# Reading the interface of a thioredoxin minibinder

A tryptophan sits just ahead of the Cys-Gly-Pro-Cys motif in this Lactobacillaceae thioredoxin, offering a broad aromatic surface to the 93-residue minibinder examined here. All structures are computed, and every verdict on binding comes from a prediction rather than a measurement.

Target sequence: MAVTINQDNLTDVTQSGLTIVDFWAPWCGPCKMMEPALESLEKTYGDQIQFAKMNVDNNQAVAESFKIMSIPALVLFKDGKAIEKVTGYYPEAKLAKYLEKKISENEPK

Starting binder: PPEYIRRVEEILERGEPREKMAREIQEVLVDAFRKDPGAFTERSLRRLARVLRKFLDEEKGPPSRGEGPRPRPAEQVRQLLEDLAERERAARQ

Predicted complex (target, then binder):
């Protein structure tokens, strides 16, 4: 189950390992279309990458700090640092390929 | 025609504020997609676009700046239609 994050817990949630953060809002239909795919990917990859989500309507300052100009958007964190931002809707298969690549690229030595 | 088209027509006829209409239209379409993605065909998407044409055309130009990631109502619906169409094309492959 994806962790709900906000300004207060962002650092704690993202500070170690890989975390993918889904920036979404209730008014965003494509975000809602992507949600089942993200839930399925968490079941598959959740032991290798932590899944989190942030409602931008309640966290505007945080969304602005990552320059989230449109949603859906995914931000990949490694050890507390945002290392990549992916903008737009993607079907599950493309998201799976993206996650597999990032998990492989960021394995411990 | 698929029931979601009739429900979108009903929302448009009520004449509520545009933000509310956009939210309700998207809810109808997302719910229909989750229950039966196959109900979204090339033909039904063209019909849906015709039903929504006036709603989509009433807003000007590119999305407004200065509002962060929150697009105007028509752009929210347009983005969803484009994503549904892309999903339908991928399903035909």
């Amino acid at each position: 189950m994806a962790v709900t994050i906000n300004q207060d817990n962002l650092t704690d949630v993202t500070q170690s390992g890989l975390t993918i953060v889904d920036f979404w809002a209730p008014w965003c239909g494509p975000c809602k279309m992507m949600e089942p795919a993200l839930e399925s990917l968490e079941k598959t990859y959740g032991d290798q990458i932590q899944f989190a989500k942030m409602n931008v309507d309640n966290n505007q300052a945080v969304a602005e700090s990552f320059k989230i100009m449109s949603i859906p958007a995914l931000v990949l964190f490694k050890d507390g640092k945002a290392i990549e931002k992916v903008t737009g809707y993607y079907p599950e298969a493309k998201l799976a390929k993206y996650l597999e690549k990032k998990i492989s690229e960021n394995e411990p030595k | 025609p698929p029931e979601y088209i009739r429900r979108v027509e009903e929302i448009l006829e009520r004449g509520e504020p545009r933000e509310k209409m956009a939210r309700e239209i998207q809810e109808v379409l997302v719910d229909a997609f989750r229950k039966d993605p196959g109900a979204f065909t090339e033909r039904s998407l063209r019909r849906l676009a015709r039903v929504l044409r006036k709603f989509l055309d009433e807003e000007k130009g590119p999305p407004s700046r200065g509002e962060g990631p929150r697009p105007r109502p028509a752009e929210q619906v347009r983005q969803l239609l484009e994503d549904l169409a892309e999903r339908e094309r991928a399903a035909r492959q």

That tryptophan is the target's Trp27, and the binder meets it with loop residues Arg70 and Pro71, plus Gln76 on helix 4. Binder helices 2 and 4 lie against the neighbouring target helix, which carries Gly29, Pro30, Lys32 and Met33. Each variant is made from, and compared with, the working design, meaning the best binder so far. Mutations always refer to the binder.

## 1. V30L

The predicted binding call for V30L is a loss. Val30, on binder helix 2, rests against the target's Gly29 and Lys32. Glycine lets a partner come very close to the backbone, so the longer leucine may not fit, though the variant has no reliable pose to confirm that.

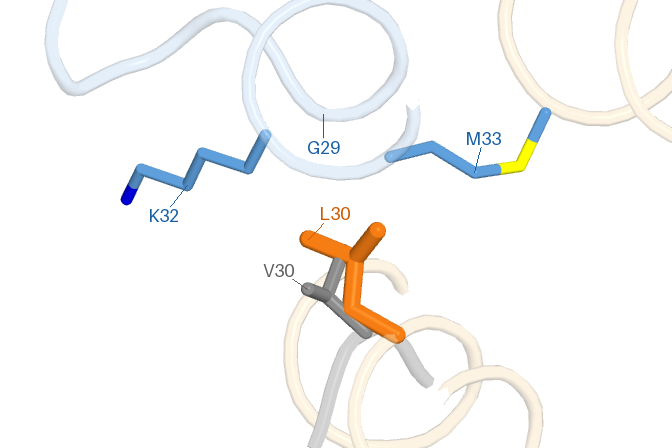
V30L beside target Gly29, Lys32 and Met33, with the old side chain gray, the new one orange and target residues blue. In every panel, a dashed line is a polar contact in that particular model; the discussion ignores those that don't recur across predictions.

## 2. Q26F

With Q26F, the binder is predicted to hold the target less firmly. Gln26, also on binder helix 2, hydrogen bonds to the backbone of target Trp27 and Gly29 and sits against that glycine. A phenylalanine side chain cannot make those bonds, which is the likely cost.

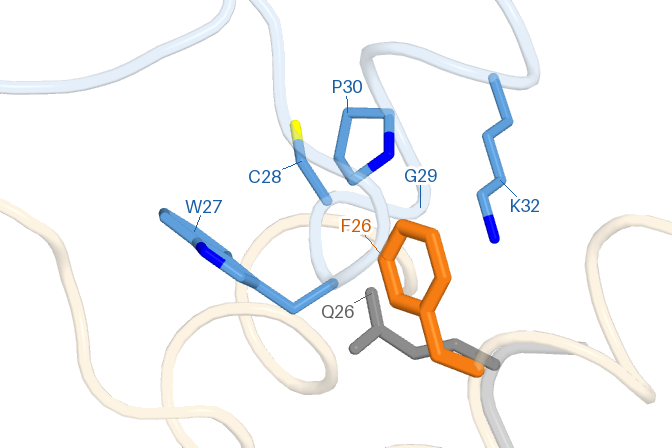
Q26F overlaid on the working design's pose, near target Trp27, Cys28 and Gly29.

## 3. G68F/L84F

Modelled binding with G68F/L84F worsens. The binder's loop residue Gly68 only grazes target Met69, while Leu84 on helix 4 contacts target Met33. One new ring could restrict a flexible loop and the other could crowd the methionine, but their effects cannot be separated here.

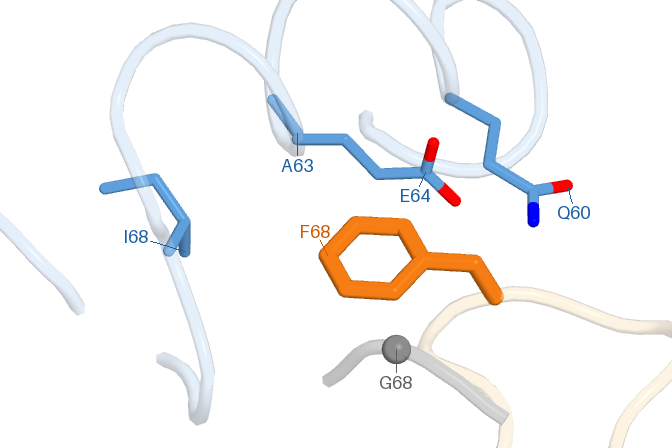
G68F with target Gln60, Ala63, Glu64 and Ile68.

## 4. L80I

For L80I, the computed call is no change. Leucine and isoleucine at this helix 4 position both cover target Gly29, Pro30 and Met33, suggesting that the patch accepts either branching pattern in a hydrophobe of this size. The working design keeps Leu80.

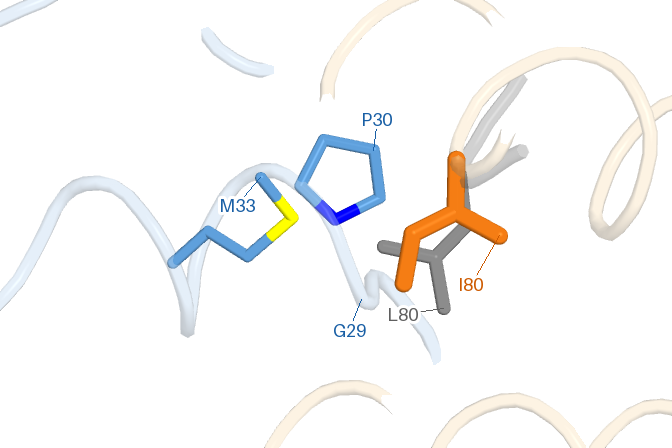
L80I with target Gly29, Pro30 and Met33.

## 5. F33N/R70M

With F33N/R70M, the expected grip on the target is weaker. Before the change, binder Phe33 on helix 2 touches target Met33, and binder Arg70 lies against target Trp27. Asparagine gives up a hydrophobic ring, while methionine gives up a flat, charged group that suits tryptophan. Either loss could be responsible.

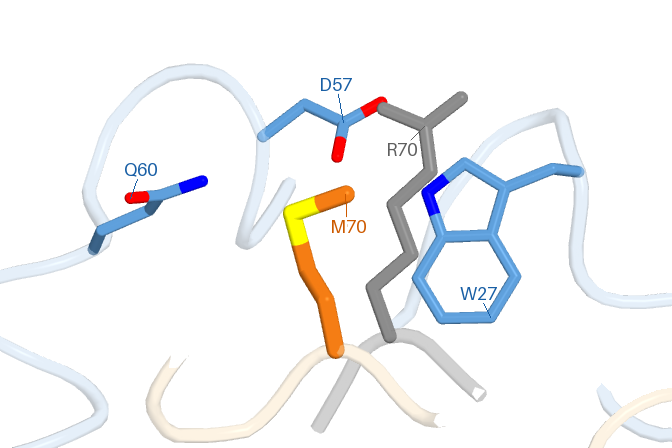
R70M with target Trp27, Asp57 and Gln60.

## 6. E27Y/V30E

Predicted binding with E27Y/V30E drops. Binder Glu27 on helix 2 makes only glancing contact with target Lys32, whereas Val30 fits against both that lysine and Gly29. A glutamate might seem a good partner for the lysine, but it could also bury a charge against the glycine. No dependable pose emerges, and the tyrosine may share the blame.

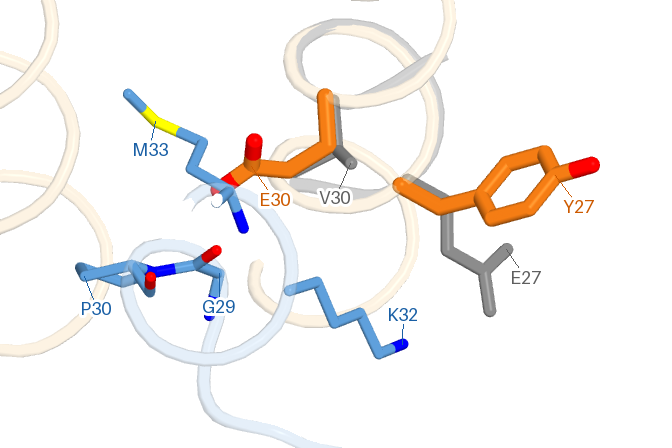
E27Y/V30E overlaid on the working design's pose, near target Gly29, Pro30, Lys32 and Met33.

## 7. V30Q

The prediction for V30Q is a loss. Glutamine is uncharged, so charge is not needed to upset this contact with target Gly29 and Lys32. Leucine, glutamate and glutamine all reach farther than valine, making limited room the simplest shared explanation.

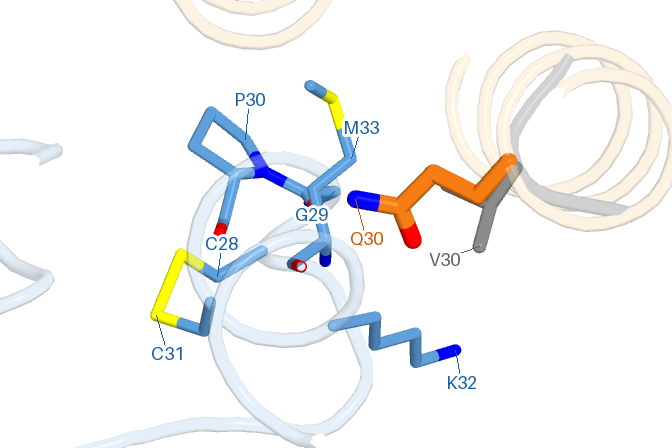
V30Q overlaid on the working design's pose, beside target Cys28 through Met33.

## 8. R70D

With R70D, the modelled binder holds on less firmly. Arginine can lay both its long chain and its positive guanidinium group against an aromatic ring such as target Trp27. Aspartate is short and negative, and probably cannot replace that contact.

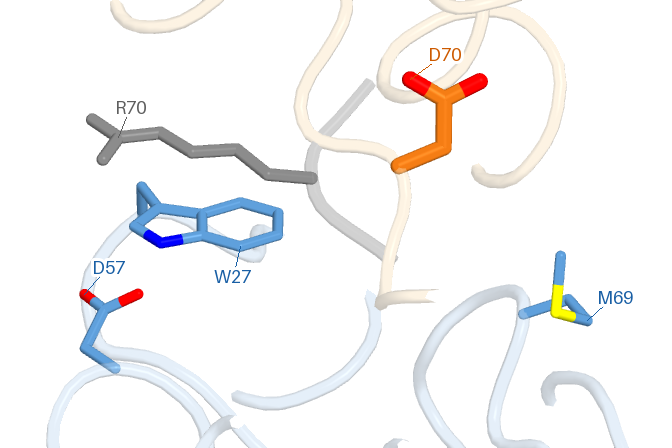
R70D with target Trp27, Asp57 and Met69.

## 9. P71I

Binding with P71I is predicted to worsen. Binder Pro71 also leans on target Trp27. Proline stacks well on aromatic rings and constrains its own backbone, so isoleucine may sacrifice both fit and loop shape despite being hydrophobic.

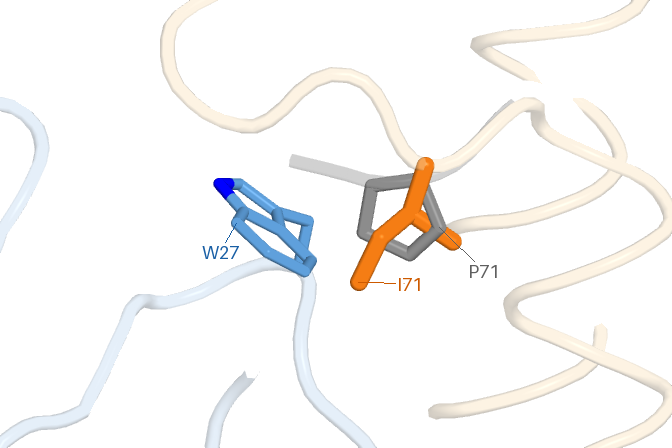
P71I overlaid on the working design's pose, beside target Trp27.

## 10. Q26W

The computed call for Q26W is a loss. Tryptophan has a hydrogen bond donor, but its rigid bulk seems a poor substitute for the slim amide that reaches the backbone of target Trp27 and Gly29. Both aromatic replacements point toward keeping glutamine.

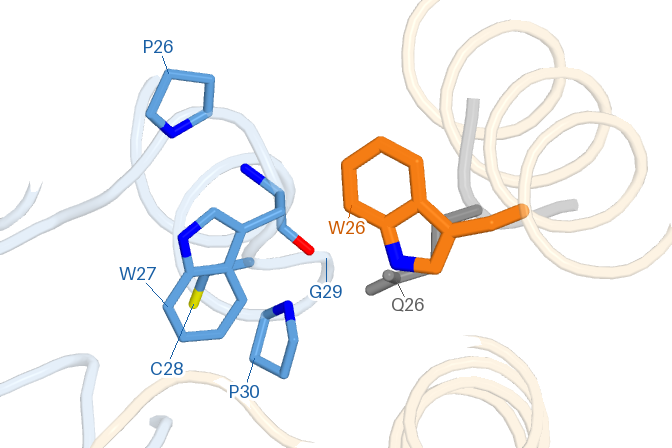
Q26W beside target Pro26 through Pro30.

## 11. F33W

With F33W, the binder is predicted to hold the target far more firmly. Both rings contact target Met33, but the larger indole plausibly covers more of that polarizable, sulfur-containing side chain.

The interface also shifts elsewhere. Binder Arg87 gains contact with target Tyr89 and Pro91, while binder Pro69 loses target Met69 and binder Asp83 loses Tyr89. Some of the benefit may therefore come from how the whole binder settles. F33W enters the working design.

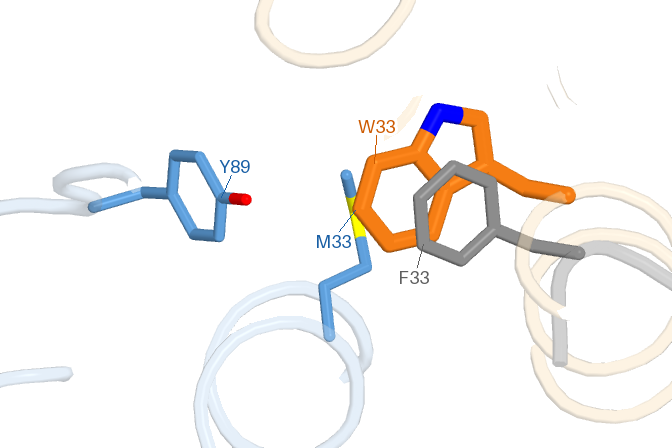
F33W with target Met33 and Tyr89.

## 12. Q79L

Computed binding with Q79L worsens sharply. Gln79 on binder helix 4 only brushes target Pro30 in the current working design, and the variant cannot be placed with confidence. The contacts do not explain so large a drop.

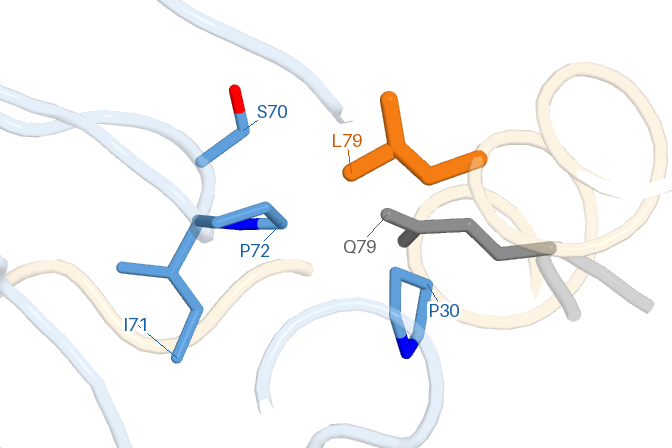
Q79L with target Pro30, Ser70, Ile71 and Pro72.

## 13. L80Q

The predicted call for L80Q is a heavy loss. Binder Leu80 covers the largely nonpolar surface of target Gly29, Pro30 and Met33, where an amide would probably shed water without finding good hydrogen bond partners. Together with the tolerated isoleucine, this suggests that position 80 needs to be hydrophobic.

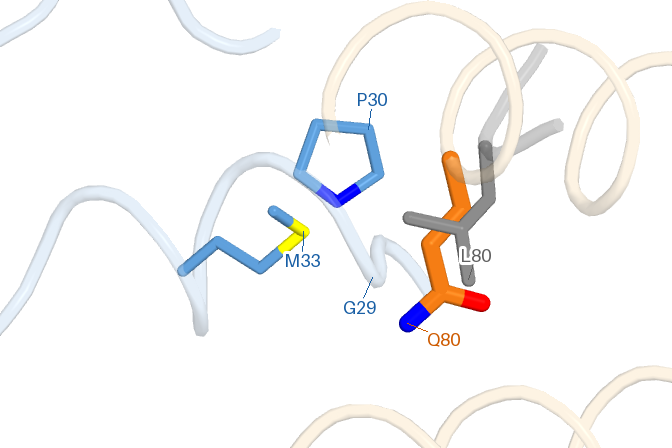
L80Q with target Gly29, Pro30 and Met33.

## 14. R87E

With R87E, the modelled hold on the target is firmer. Glutamate at this helix 4 position keeps arginine's contacts with target Tyr89 and Pro91 and adds a hydrogen bond to the tyrosine. Binder Asp83 also regains contact with Tyr89, and binder Glu86 forms a salt bridge with target Lys94.

A carboxylate is a good acceptor for a tyrosine hydroxyl, and the charge reversal may help this part of the helix approach the lysine. R87E is carried forward.

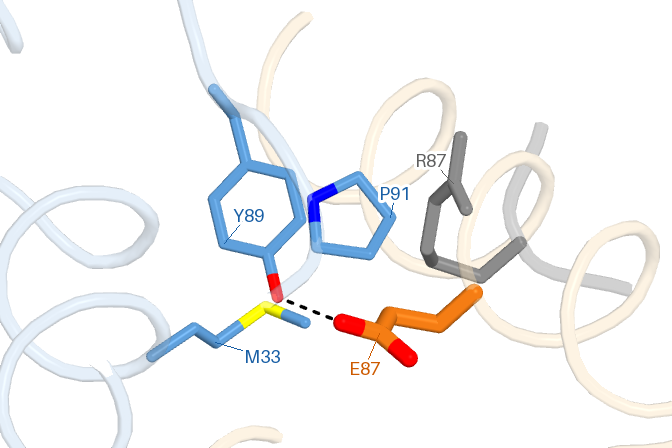
R87E with target Met33, Tyr89 and Pro91.

## 15. Q76R

Binding with Q76R is expected to be far worse. Binder Gln76 sits against target Trp27. Arginine suits that ring from position 70, but here its extra length and charge may be hard to accommodate. Without a trustworthy pose, that remains a guess.

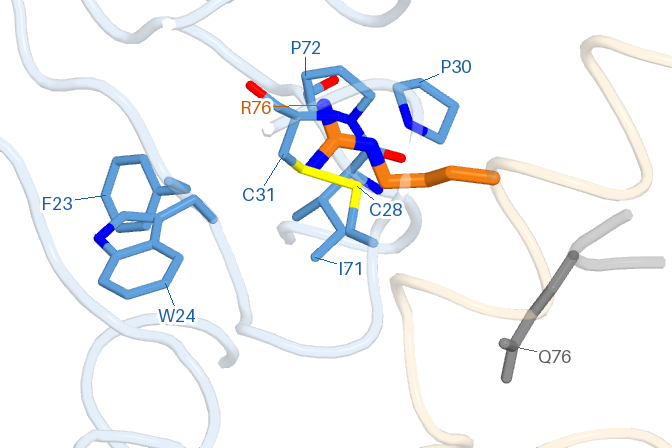
Q76R overlaid on the working design's pose, near target Cys28, Pro30, Cys31, Ile71 and Pro72.

## 16. R23Y

The computed call for R23Y is a gain. Arg23 on binder helix 2 has no consistent partner on the target, whereas tyrosine reaches target Trp27. Binder Glu27 also picks up a salt bridge with target Lys32. The added aromatic contact probably helps, and removing a positive charge one turn away may free the glutamate to pair with the lysine. R23Y joins the working design.

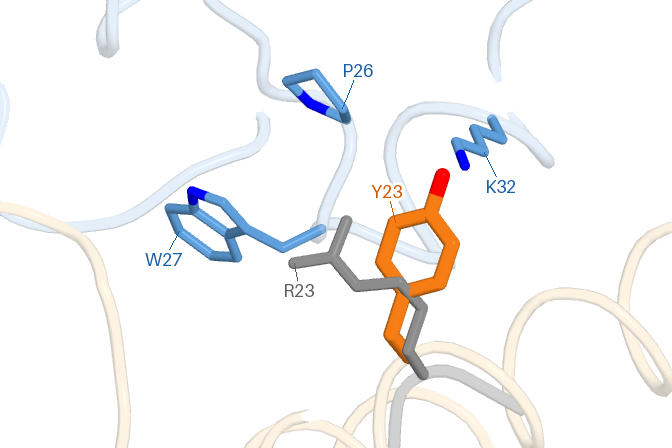
R23Y with target Pro26, Trp27 and Lys32.

## 17. P69L/D83A

With P69L/D83A, the predicted grip is much firmer. In the binder loop, Pro69 touches target Val56, Ser70 and Ile71. Leucine keeps the first two, lets go of Ile71 and adds Trp27, Ile68 and Met69, spreading across a mostly hydrophobic patch.

On binder helix 4, Ala83 retains aspartate's contacts with target Pro30 and Tyr89 and adds Met33. Binder Glu86 and Ala90 now reach target Pro91, although binder Gln26 loses its packing against Gly29. Better filling by leucine and removal of a charge from nonpolar surroundings are both plausible causes, but neither mutation is tested alone. Both are kept.

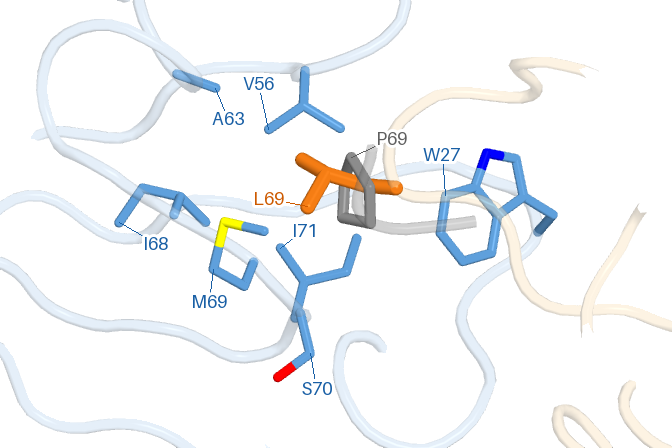
P69L with target Trp27, Val56, Ala63 and Ile68 through Ile71.

## 18. Q79M

Predicted binding with Q79M holds about level. Glutamine skims target Pro30 and Ile71, and methionine adds only a light touch on Ser70, while binder Tyr23 loses contact with target Trp27. Since this nonpolar side chain is tolerated, leucine's earlier trouble may reflect its branched shape, though the surrounding design has also changed. Gln79 stays.

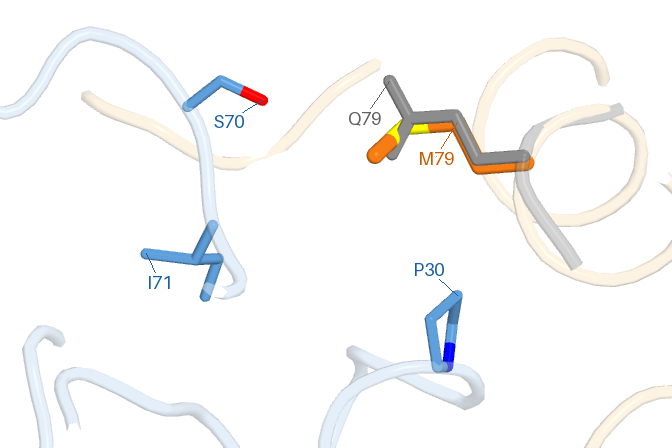
Q79M with target Pro30, Ser70 and Ile71.

## 19. Q76N

The modelled call for Q76N is essentially no change. By now binder Gln76 hardly meets target Trp27, and the shorter asparagine hydrogen bonds to that residue's backbone. Binder Gln26 moves its own backbone bond from target Trp27 to Pro26 and settles back against Gly29. Binder Tyr23 gains a hydrogen bond to target Lys32, while binder Val30 loses contact with target Met33. These exchanges appear to cancel, and Gln76 is retained.

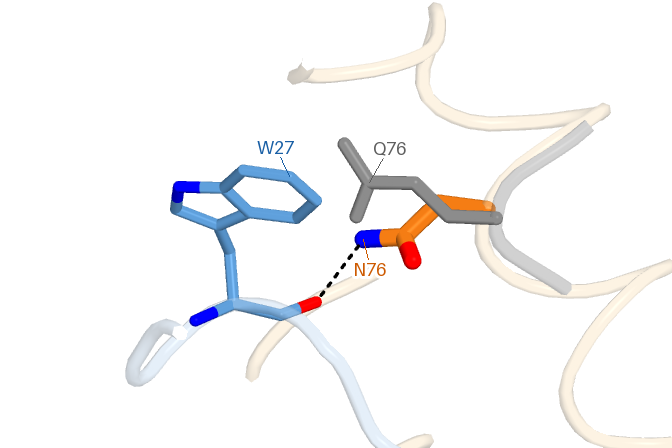
Q76N beside target Trp27.

## What this target wants

The best design overall is variant 17, which carries R23Y/F33W/P69L/D83A/R87E. It has a confidently modelled interface and is predicted to bind far better than the start.

Final sequence: PPEYIRRVEEILERGEPREKMAYEIQEVLVDAWRKDPGAFTERSLRRLARVLRKFLDEEKGPPSRGEGLRPRPAEQVRQLLEALAEEERAARQ

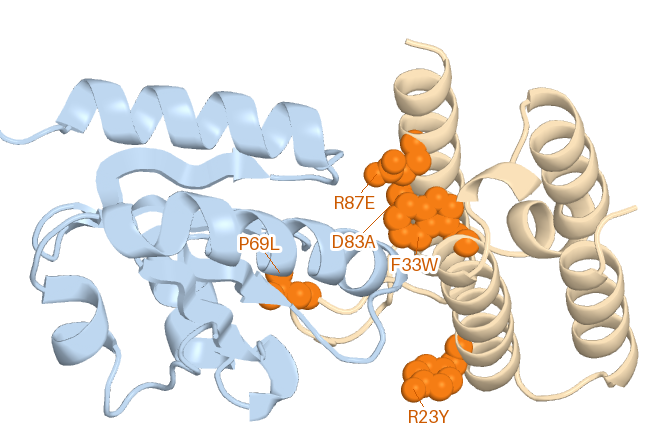
The final complex, with the target pale blue, the binder pale orange and side chains that differ from the start as orange spheres.

Around target Trp27, the predictions favor rings and long side chains: the binder's Tyr23, Arg70 and Pro71, with Leu69 extending onto the adjacent hydrophobic patch. At target Gly29 they favor a close fit, with binder Gln26 bonding to the backbone and a compact Val30 alongside.

Target Met33 is best served by a nonpolar enclosure, made of binder Trp33, leucine or isoleucine at 80, Leu84 and a small Ala83, whose support comes only in combination with Leu69. Polar partners complete the edges: binder Arg34 with target Glu35, binder Glu86 with target Lys94, and binder Glu87 with target Tyr89.

On the binder, the predictions argue against aromatics at 26, longer side chains at 30, aspartate at 70, isoleucine at 71, arginine at 76, leucine at 79 and a polar amide at 80.